# Shaping a nanobody against an iron-molybdenum cofactor biosynthesis domain

The starting design is a nanobody that lays its long CDR3 loop across a dinitrogenase iron-molybdenum cofactor biosynthesis domain-containing protein from Planctomycetota. Every structure and every effect on binding described here comes from computation rather than experiment.

Target sequence: MKVAISVWQNKISSVFDFADKLLLIDLENGIEKSRKEITLTEQSGPERAARLRRLGVHVLICGAISRALAEMLTSSGIQVLSFLAGSTEQILAAYKTGNLSLPQYALPNVWVGAPRGFRRRRARRGRRR

Starting nanobody: QVQLVESGGGLVQAGGSLRLSCAASGATSRFYYDTWFRQAPGKEREFVAAVDRSDGSTTYLPSVKGRFTISRDNAKNTVYLQMSSLKPEDTAVYYCGGGEPYPGVISGFVIYWGQGTQVTVSS

Predicted complex (target, then binder):
């Protein structure tokens, strides 16, 4: 499985539509087999989507993404995990362990789209609201 | 069709204030968040502020917290960024954005962008 992470200076790039670099990671059964950083020179959304298709990307991990670009990627069968923030290594580790839904990884450091199950596991007995 | 149009940018001295506006039109009732981003020359576009439409809670880039205030006027379908105590490092093009869920985007949102408004803070 090939995972692309949109990066800037060791952090998730804030907006994929304008990102300059991808970290490409080959995962097999949750184990990292290889990685390389590539430069995105494509300027338009359609060209960026075509590049990710040619690279064989299965999953894109990024910050903000426009609807038009997200549509092109998802219609090509690429899964998109968007609105994430933090260091590249923290995000990758969280992805490998299934913890990306935690609020600390959400741009703008606010919980966005986290599963309800995260919140429902807290004990509610005795809380006053 | 969604359209976002920013206004209120300009040249201001350090320590000054500006109020940015973002007028939205089209199918924007689906937005869960209204946002402001900014982009300085040679830098990536960075998050500045967001307001959650459901509960009005706000989030800010740490370097602007206490100086900038995001707000929304539902009747005018307009989002504001009140900027005060401006510094030269706040010089950027400011973009408003609206975030909504999209099928096939897991654990996140897609964003719509405006065209941007220039803010220049002179020392």
């Amino acid at each position: 499985m090939k995972v692309a992470i949109s990066v800037w200076q060791n952090k998730i790039s804030s907006v994929f539509d304008f990102a300059d670099k991808l970290l490409l990671i080959d995962l097999e059964n949750g184990i990292e087999k290889s990685r390389k950083e590539i430069t995105l020179t494509e300027q338009s959304g359609p060209e960026r989507a075509a590049r990710l298709r040619r690279l064989g990307v299965h999953v894109l991990i990024c910050g903000a993404i426009s609807r038009a670009l997200a549509e092109m990627l998802t219609s090509s069968g690429i899964q998109v995990l968007s609105f994430l923030a933090g260091s590249t290594e923290q995000i990758l580790a969280a992805y490998k362990t299934g913890n990306l839904s935690l609020p600390q990884y959400a741009l703008p450091n606010v919980w966005v789209g986290a599963p309800r199950g995260f919140r429902r596991r807290r004990a509610r007995r005795g809380r006053r609201r | 069709q969604v359209q976002l149009v920013e206004s209120g940018g300009g040249l201001v001295q350090a320590g000054g204030s500006l109020r940015l506006s973002c007028a939205a039109s089209g199918a924007t009732s689906r937005f869960y968040y209204d946002t402001w981003f900014r982009q300085a020359p040679g830098k990536e576009r960075e998050f500045v502020a967001a307001v959650d439409r459901s509960d009005g809670s706000t989030t800010y880039l740490p370097s602007v917290k206490g100086r900038f205030t995001i707000s929304r006027d539902n009747a005018k379908n307009t989002v504001y960024l009140q900027m005060s105590s401006l510094k030269p490092e706040d010089t950027a093009v400011y973009y408003c954005g609206g975030g909504e869920p999209y099928p096939g985007v897991i654990s996140g949102f897609v964003i719509y962008w405006g065209q941007g408004t220039q803010v220049t803070v002179s020392s």

Numbering runs sequentially along each chain, not by an antibody scheme. In CDR3, Val105, Ile106 and Phe109 follow the target strand and loop from Gln79 to Phe83. Binder Ile111 forms backbone hydrogen bonds with target Ile65 and Arg67, while binder Tyr102, Val110 and Tyr112 gather around that arginine, which sits in a helix. The framework meets the target loop around Val15, and CDR1 Tyr33 hydrogen-bonds to the backbone of target Trp111.

## 1. Gly104Leu

Gly104Leu, in CDR3, is expected to reduce affinity. The glycine only grazes target Thr74 and Val80, whereas leucine rests against Thr74. The binder shifts, and its Glu100 gains a salt bridge to target Arg67. These added contacts do not explain the setback, though the loop may need glycine's backbone freedom. The starting design remains the running best.

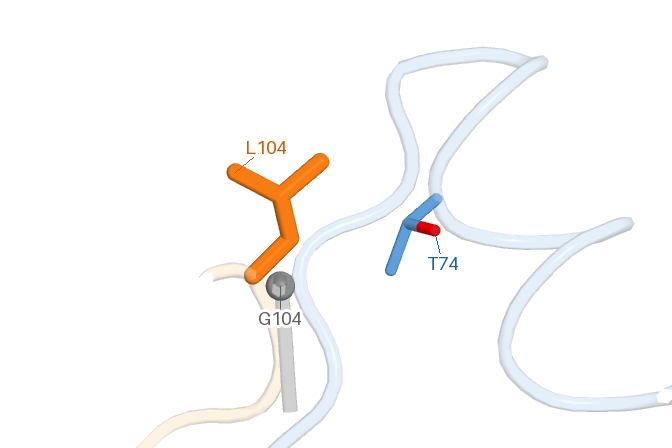
Gly104Leu beside target Thr74, with the old side chain in gray, the new one in orange and the target in blue. These views use one predicted model apiece and draw its polar contacts as dashes; the text goes by what most predictions agree on, which may be fewer bonds.

## 2. Ile111Asp

A large loss of affinity is expected from Ile111Asp, also in CDR3. Besides its backbone hydrogen bonds, the isoleucine makes nonpolar contact with target Ile65 and Phe83. The mutant cannot be placed reliably, so its contacts are unknown. Burying a carboxylate in this hydrophobic patch would plausibly strip away its water with little compensation.

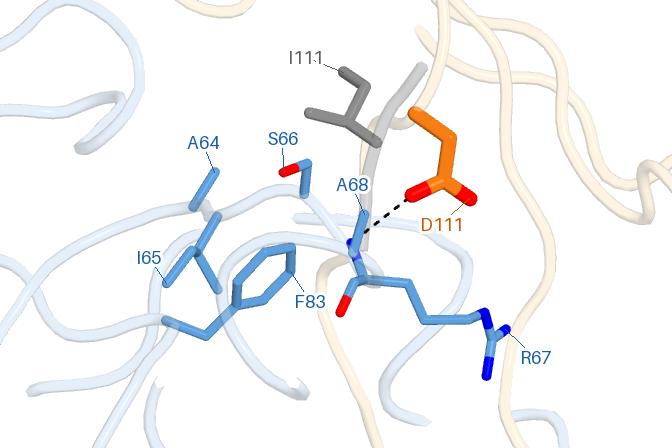
Ile111Asp with target residues Ala64 to Ala68 and Phe83.

## 3. Ser107Ile

Ser107Ile, in CDR3, is expected to enhance affinity. Serine hardly reaches the target, but isoleucine nestles against target Leu81, Leu100 and Ser101, and its backbone hydrogen-bonds with Ser82. The pose adjusts, bringing binder Tyr33 onto target Pro115 and binder Glu100 into a salt bridge with target Arg67. Covering the two leucines with a nonpolar side chain probably drives the gain. This mutant becomes the running best.

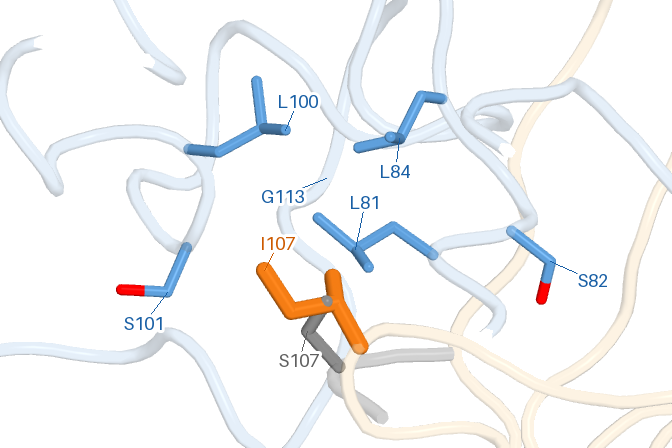
Ser107Ile among target Leu81, Ser82, Leu84, Leu100, Ser101 and Gly113.

## 4. Ile107Arg

At the same position, Ile107Arg is expected to reduce affinity. Arginine gives up the isoleucine's packing and backbone hydrogen bonds, and merely skims target Ser82, Leu102 and Ala106. As the binder moves, its Tyr32 and Tyr33 leave target Arg116 and Pro115. A long, charged side chain seems a poor match for this leucine-lined patch, and Ile107 stays.

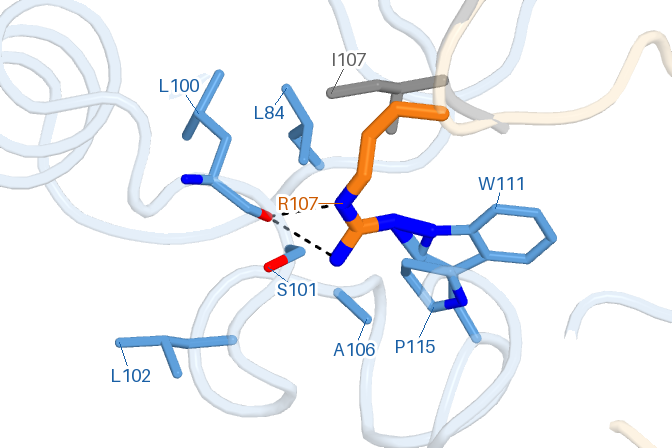
Ile107Arg with nearby target residues, including Leu100, Ser101, Leu102 and Ala106.

## 5. Glu100Asp

Affinity is expected to fall with the CDR3 replacement Glu100Asp. Glutamate forms a salt bridge with target Arg67, while aspartate finds no lasting partner on the target. The pose shifts, adding a contact between binder Phe47 and target Leu107 but removing CDR1's packing on Pro115 and Arg116. The charge is unchanged, so the likely problem is reach: aspartate is one methylene shorter. Glu100 is retained.

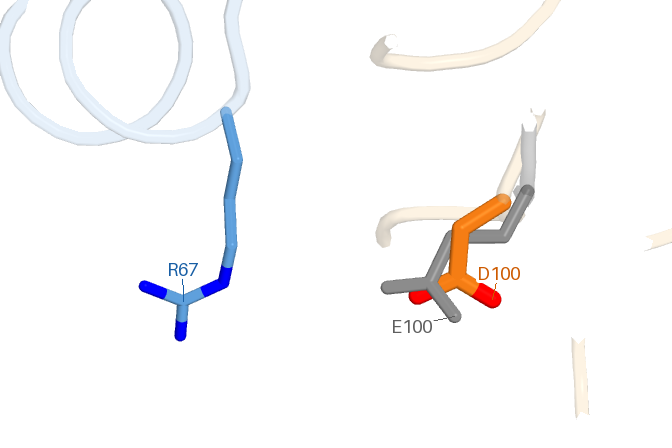
Glu100Asp next to target Arg67.

## 6. Gly104Val

Gly104Val is expected to reduce affinity sharply. In the running best, this glycine shares a backbone hydrogen bond with target Val80. Valine exchanges that bond for contact with target Thr74, and the displaced binder loses CDR1's packing on Pro115 and Arg116. Valine branches right beside the backbone and may resist a loop shape that glycine adopts easily.

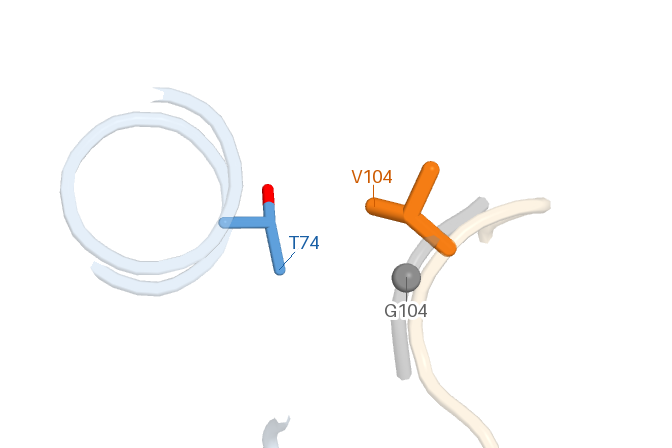
Gly104Val alongside target Thr74.

## 7. Gly108His

With Gly108His, in CDR3, the expected affinity drops steeply. Glycine lies lightly against target Ser82 and Phe83, and histidine only brushes target Pro115. The telling changes are nearby, where backbone hydrogen bonds disappear between binder Gly104 and target Val80 and between binder Ile107 and target Ser82. Making room for a side chain appears to disturb how the loop lies, and the replacement is dropped.

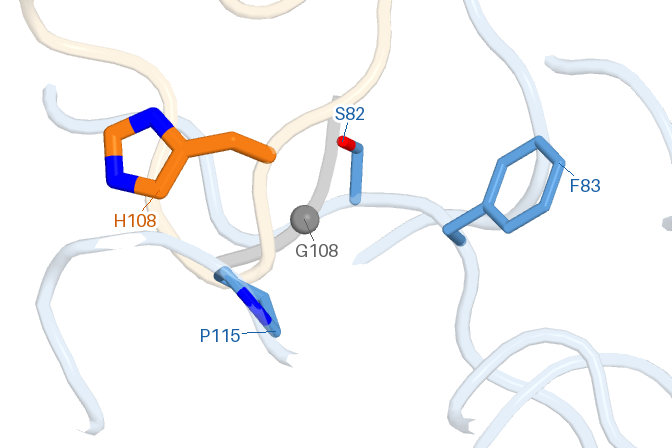
Gly108His with target Ser82, Phe83 and Pro115.

## 8. Gly104Leu

Gly104Leu, now made with Ile107 present, is again expected to reduce affinity. Leucine keeps the glycine's backbone bond to target Val80 and adds contact with Thr74, while binder Phe109 reaches target Phe118. Losing the Val80 bond therefore cannot explain every result here. A backbone preference for glycine would fit both leucine mutants and the valine. The running best still carries only Ser107Ile.

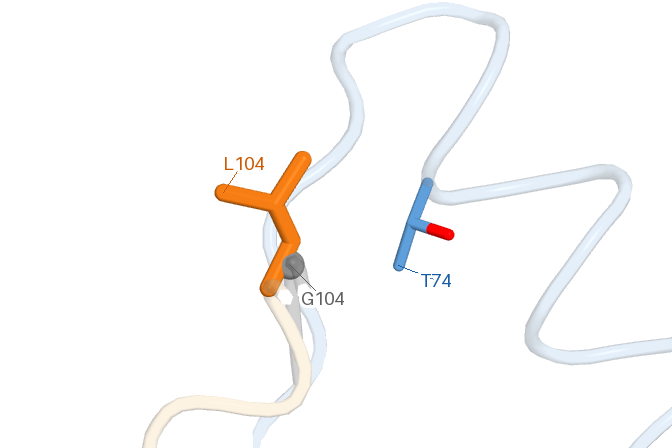
Gly104Leu in the Ile107 background, next to target Thr74.

## 9. Val110Asn

The CDR3 replacement Val110Asn is expected to reduce affinity greatly. The binder's valine leans on target Arg67, whereas the mutant yields no trustworthy pose to inspect. Valine is nonpolar and favors an extended backbone, so it may help align the hydrogen bonds of neighboring Ile111. Asparagine offers neither property.

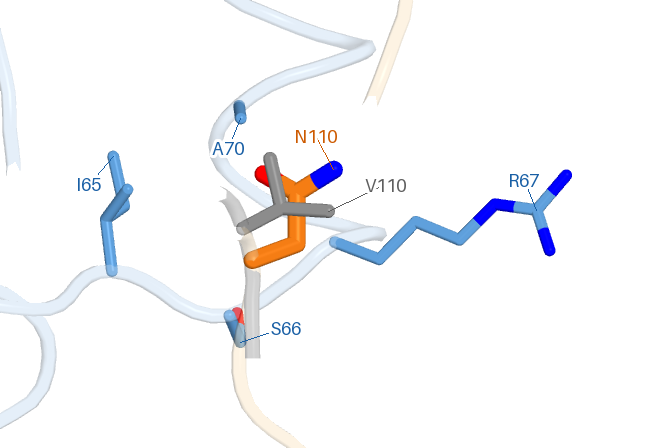
Val110Asn amid target Ile65, Ser66, Arg67 and Ala70.

## 10. Val110Thr

Val110Thr is expected to reduce affinity. Threonine keeps the contact with target Arg67 and also touches Ala70, but binder Phe47 parts from target Pro108, and binder Ile106 from target Gln79. Threonine has valine's branched shape with a hydroxyl in place of a methyl. Since it costs less than asparagine, both shape and nonpolar character probably count. The valine is kept.

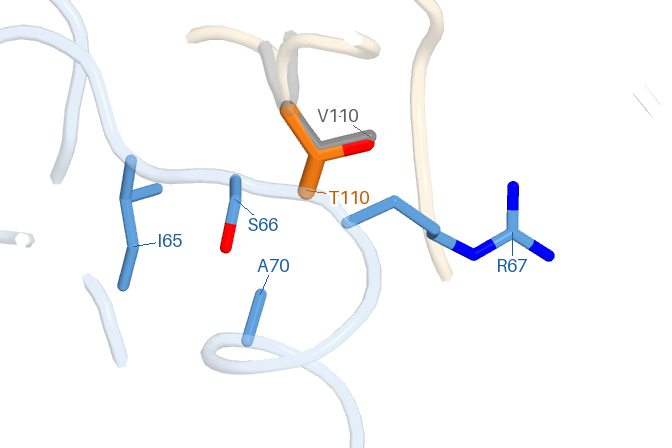
Val110Thr with target Ile65, Ser66, Arg67 and Ala70.

## 11. Ile106Pro

Enhanced affinity is expected from Ile106Pro, in CDR3. Both residues lie against target Gln79 and Leu81, but proline, which has no amide hydrogen, lacks the backbone bond to Val80. Binder Glu100 also loses its salt bridge, and binder Ile107 gives up a hydrogen bond to target Ser82 while keeping their backbone pairing. The contacts do not account for the gain; proline's ring may instead hold the loop near its bound shape. Pro106 joins Ile107 in the running best.

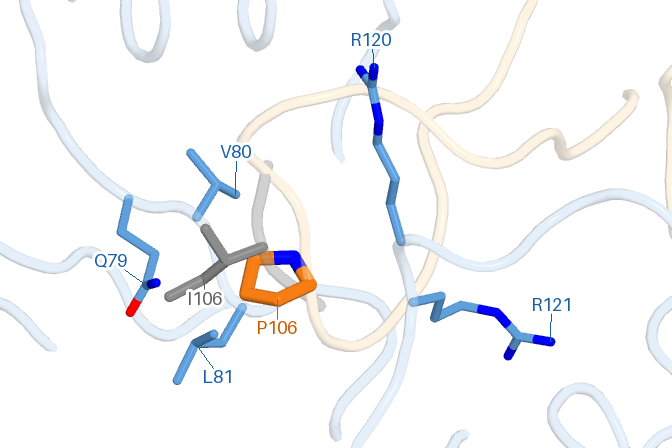
Ile106Pro with target Gln79, Val80, Leu81, Arg120 and Arg121.

## 12. Gly99Leu

Gly99Leu, near the start of CDR3, is expected to enhance affinity. Glycine makes no persistent contact, while leucine reaches the ring of target Phe83. Other contacts rearrange: binder Glu44 gains a hydrogen bond to the backbone of target Ser14, binder Phe109 meets target Arg116, and binder Phe37 leaves target Val15 and Ala64. Fuller burial of Phe83 is a likely source of the benefit. Leu99 is carried forward in the running best.

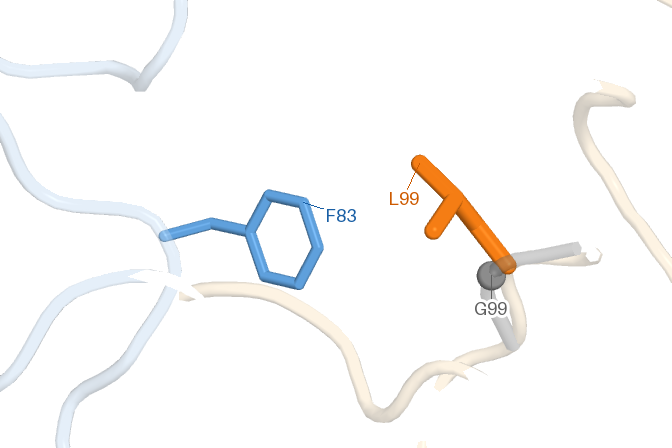
Gly99Leu beside target Phe83.

## 13. Ile111Trp

Ile111Trp is expected to reduce affinity substantially. Tryptophan preserves the backbone bonds to target Ile65 and Arg67 and the contact with Phe83, and extends to Val15 and Ala64. Binder Trp113 also picks up target Asp17, Phe18 and Ser66. These contacts leave the loss unexplained, although the bulky indole may strain a site suited to a compact nonpolar residue. Ile111 stays.

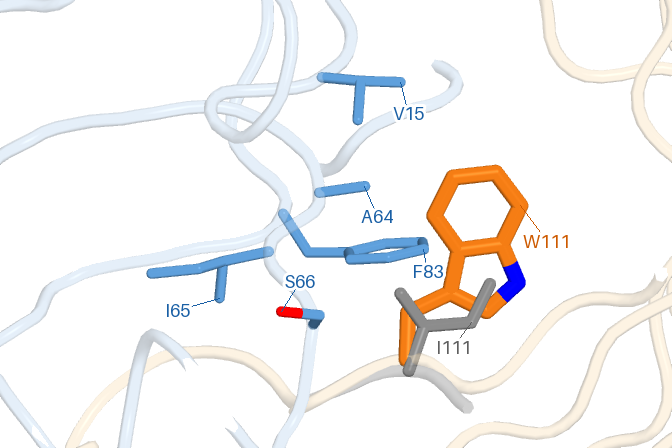
Ile111Trp among target Val15, Ala64, Ile65, Ser66 and Phe83.

## 14. Gly108Arg

Much lower affinity is expected for Gly108Arg. Where glycine makes only glancing contact, arginine presses on target Leu81 and Ser82. The binder moves, restoring its Glu100 salt bridge and linking its Tyr102 to target Thr74. However, binder Tyr33 loses its hold on target Trp111, Pro115 and Arg116. As with histidine, a large side chain here seems to fit only at the expense of contacts elsewhere, and the glycine is kept.

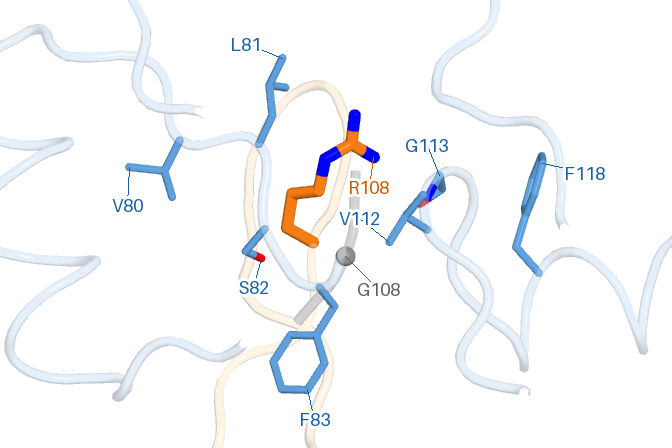
Gly108Arg with nearby target residues, including Val80, Leu81, Ser82, Phe83 and Phe118.

## 15. Leu99Phe

Leu99Phe is expected to reduce affinity by a wide margin. Either side chain contacts target Phe83. In the mutant, binder Phe47 gains contact with target Trp111, but the CDR1 tyrosines lose their packing on Pro115 and Arg116 and the hydrogen bond to the Arg116 backbone. The larger, rigid ring may crowd that target loop away from CDR1. The running best keeps Leu99.

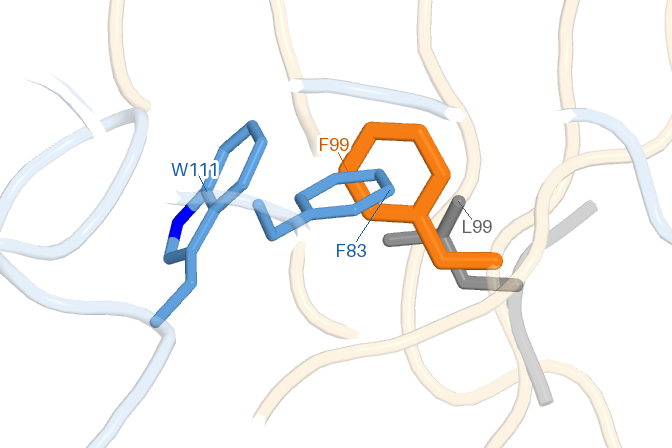
Leu99Phe with target Phe83 and Trp111.

## The final design

The best design overall is Gly99Leu/Ile106Pro/Ser107Ile. Its interface is modelled with confidence, and together the replacements are expected to enhance affinity greatly over the start.

Final nanobody: QVQLVESGGGLVQAGGSLRLSCAASGATSRFYYDTWFRQAPGKEREFVAAVDRSDGSTTYLPSVKGRFTISRDNAKNTVYLQMSSLKPEDTAVYYCGGLEPYPGVPIGFVIYWGQGTQVTVSS

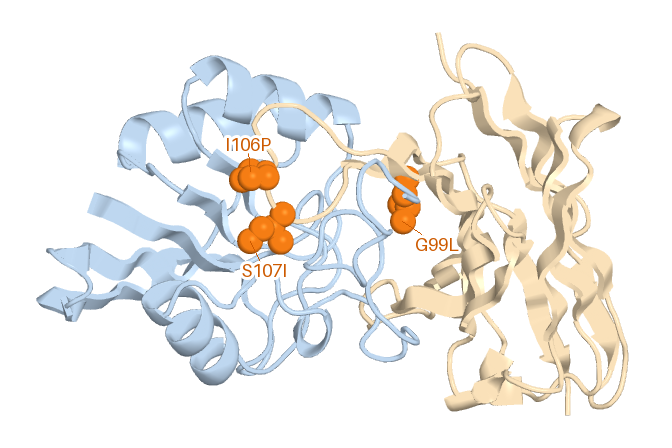
The whole final complex, with the target in pale blue, the binder in pale orange and the side chains that differ from the start as orange spheres.

## What this target wants from a binder

The predictions favor a CDR3 that pairs its backbone with target Ile65, Arg67, Val80 and Ser82 and covers the adjacent surface with medium-sized aliphatic side chains. Binder Leu99 and Ile111 suit target Phe83, binder Ile107 suits the patch at target Leu81 and Leu100, and binder Val110 suits the space beside target Arg67. Loop shape appears to matter too, with proline preferred at binder position 106 and glycine at 104 and 108. At position 100, glutamate fares better than aspartate.

The predictions disfavor charge at binder positions 107 and 111, polar residues at 110, and aromatic bulk at 99 and 111. They also caution against pulling binder Tyr32 and Tyr33 off target Pro115 and Arg116, a loss shared by several poorer mutants. Extra contacts alone are an unreliable guide: the favored side chains seem to be those that fit the available space and preserve the loop's shape.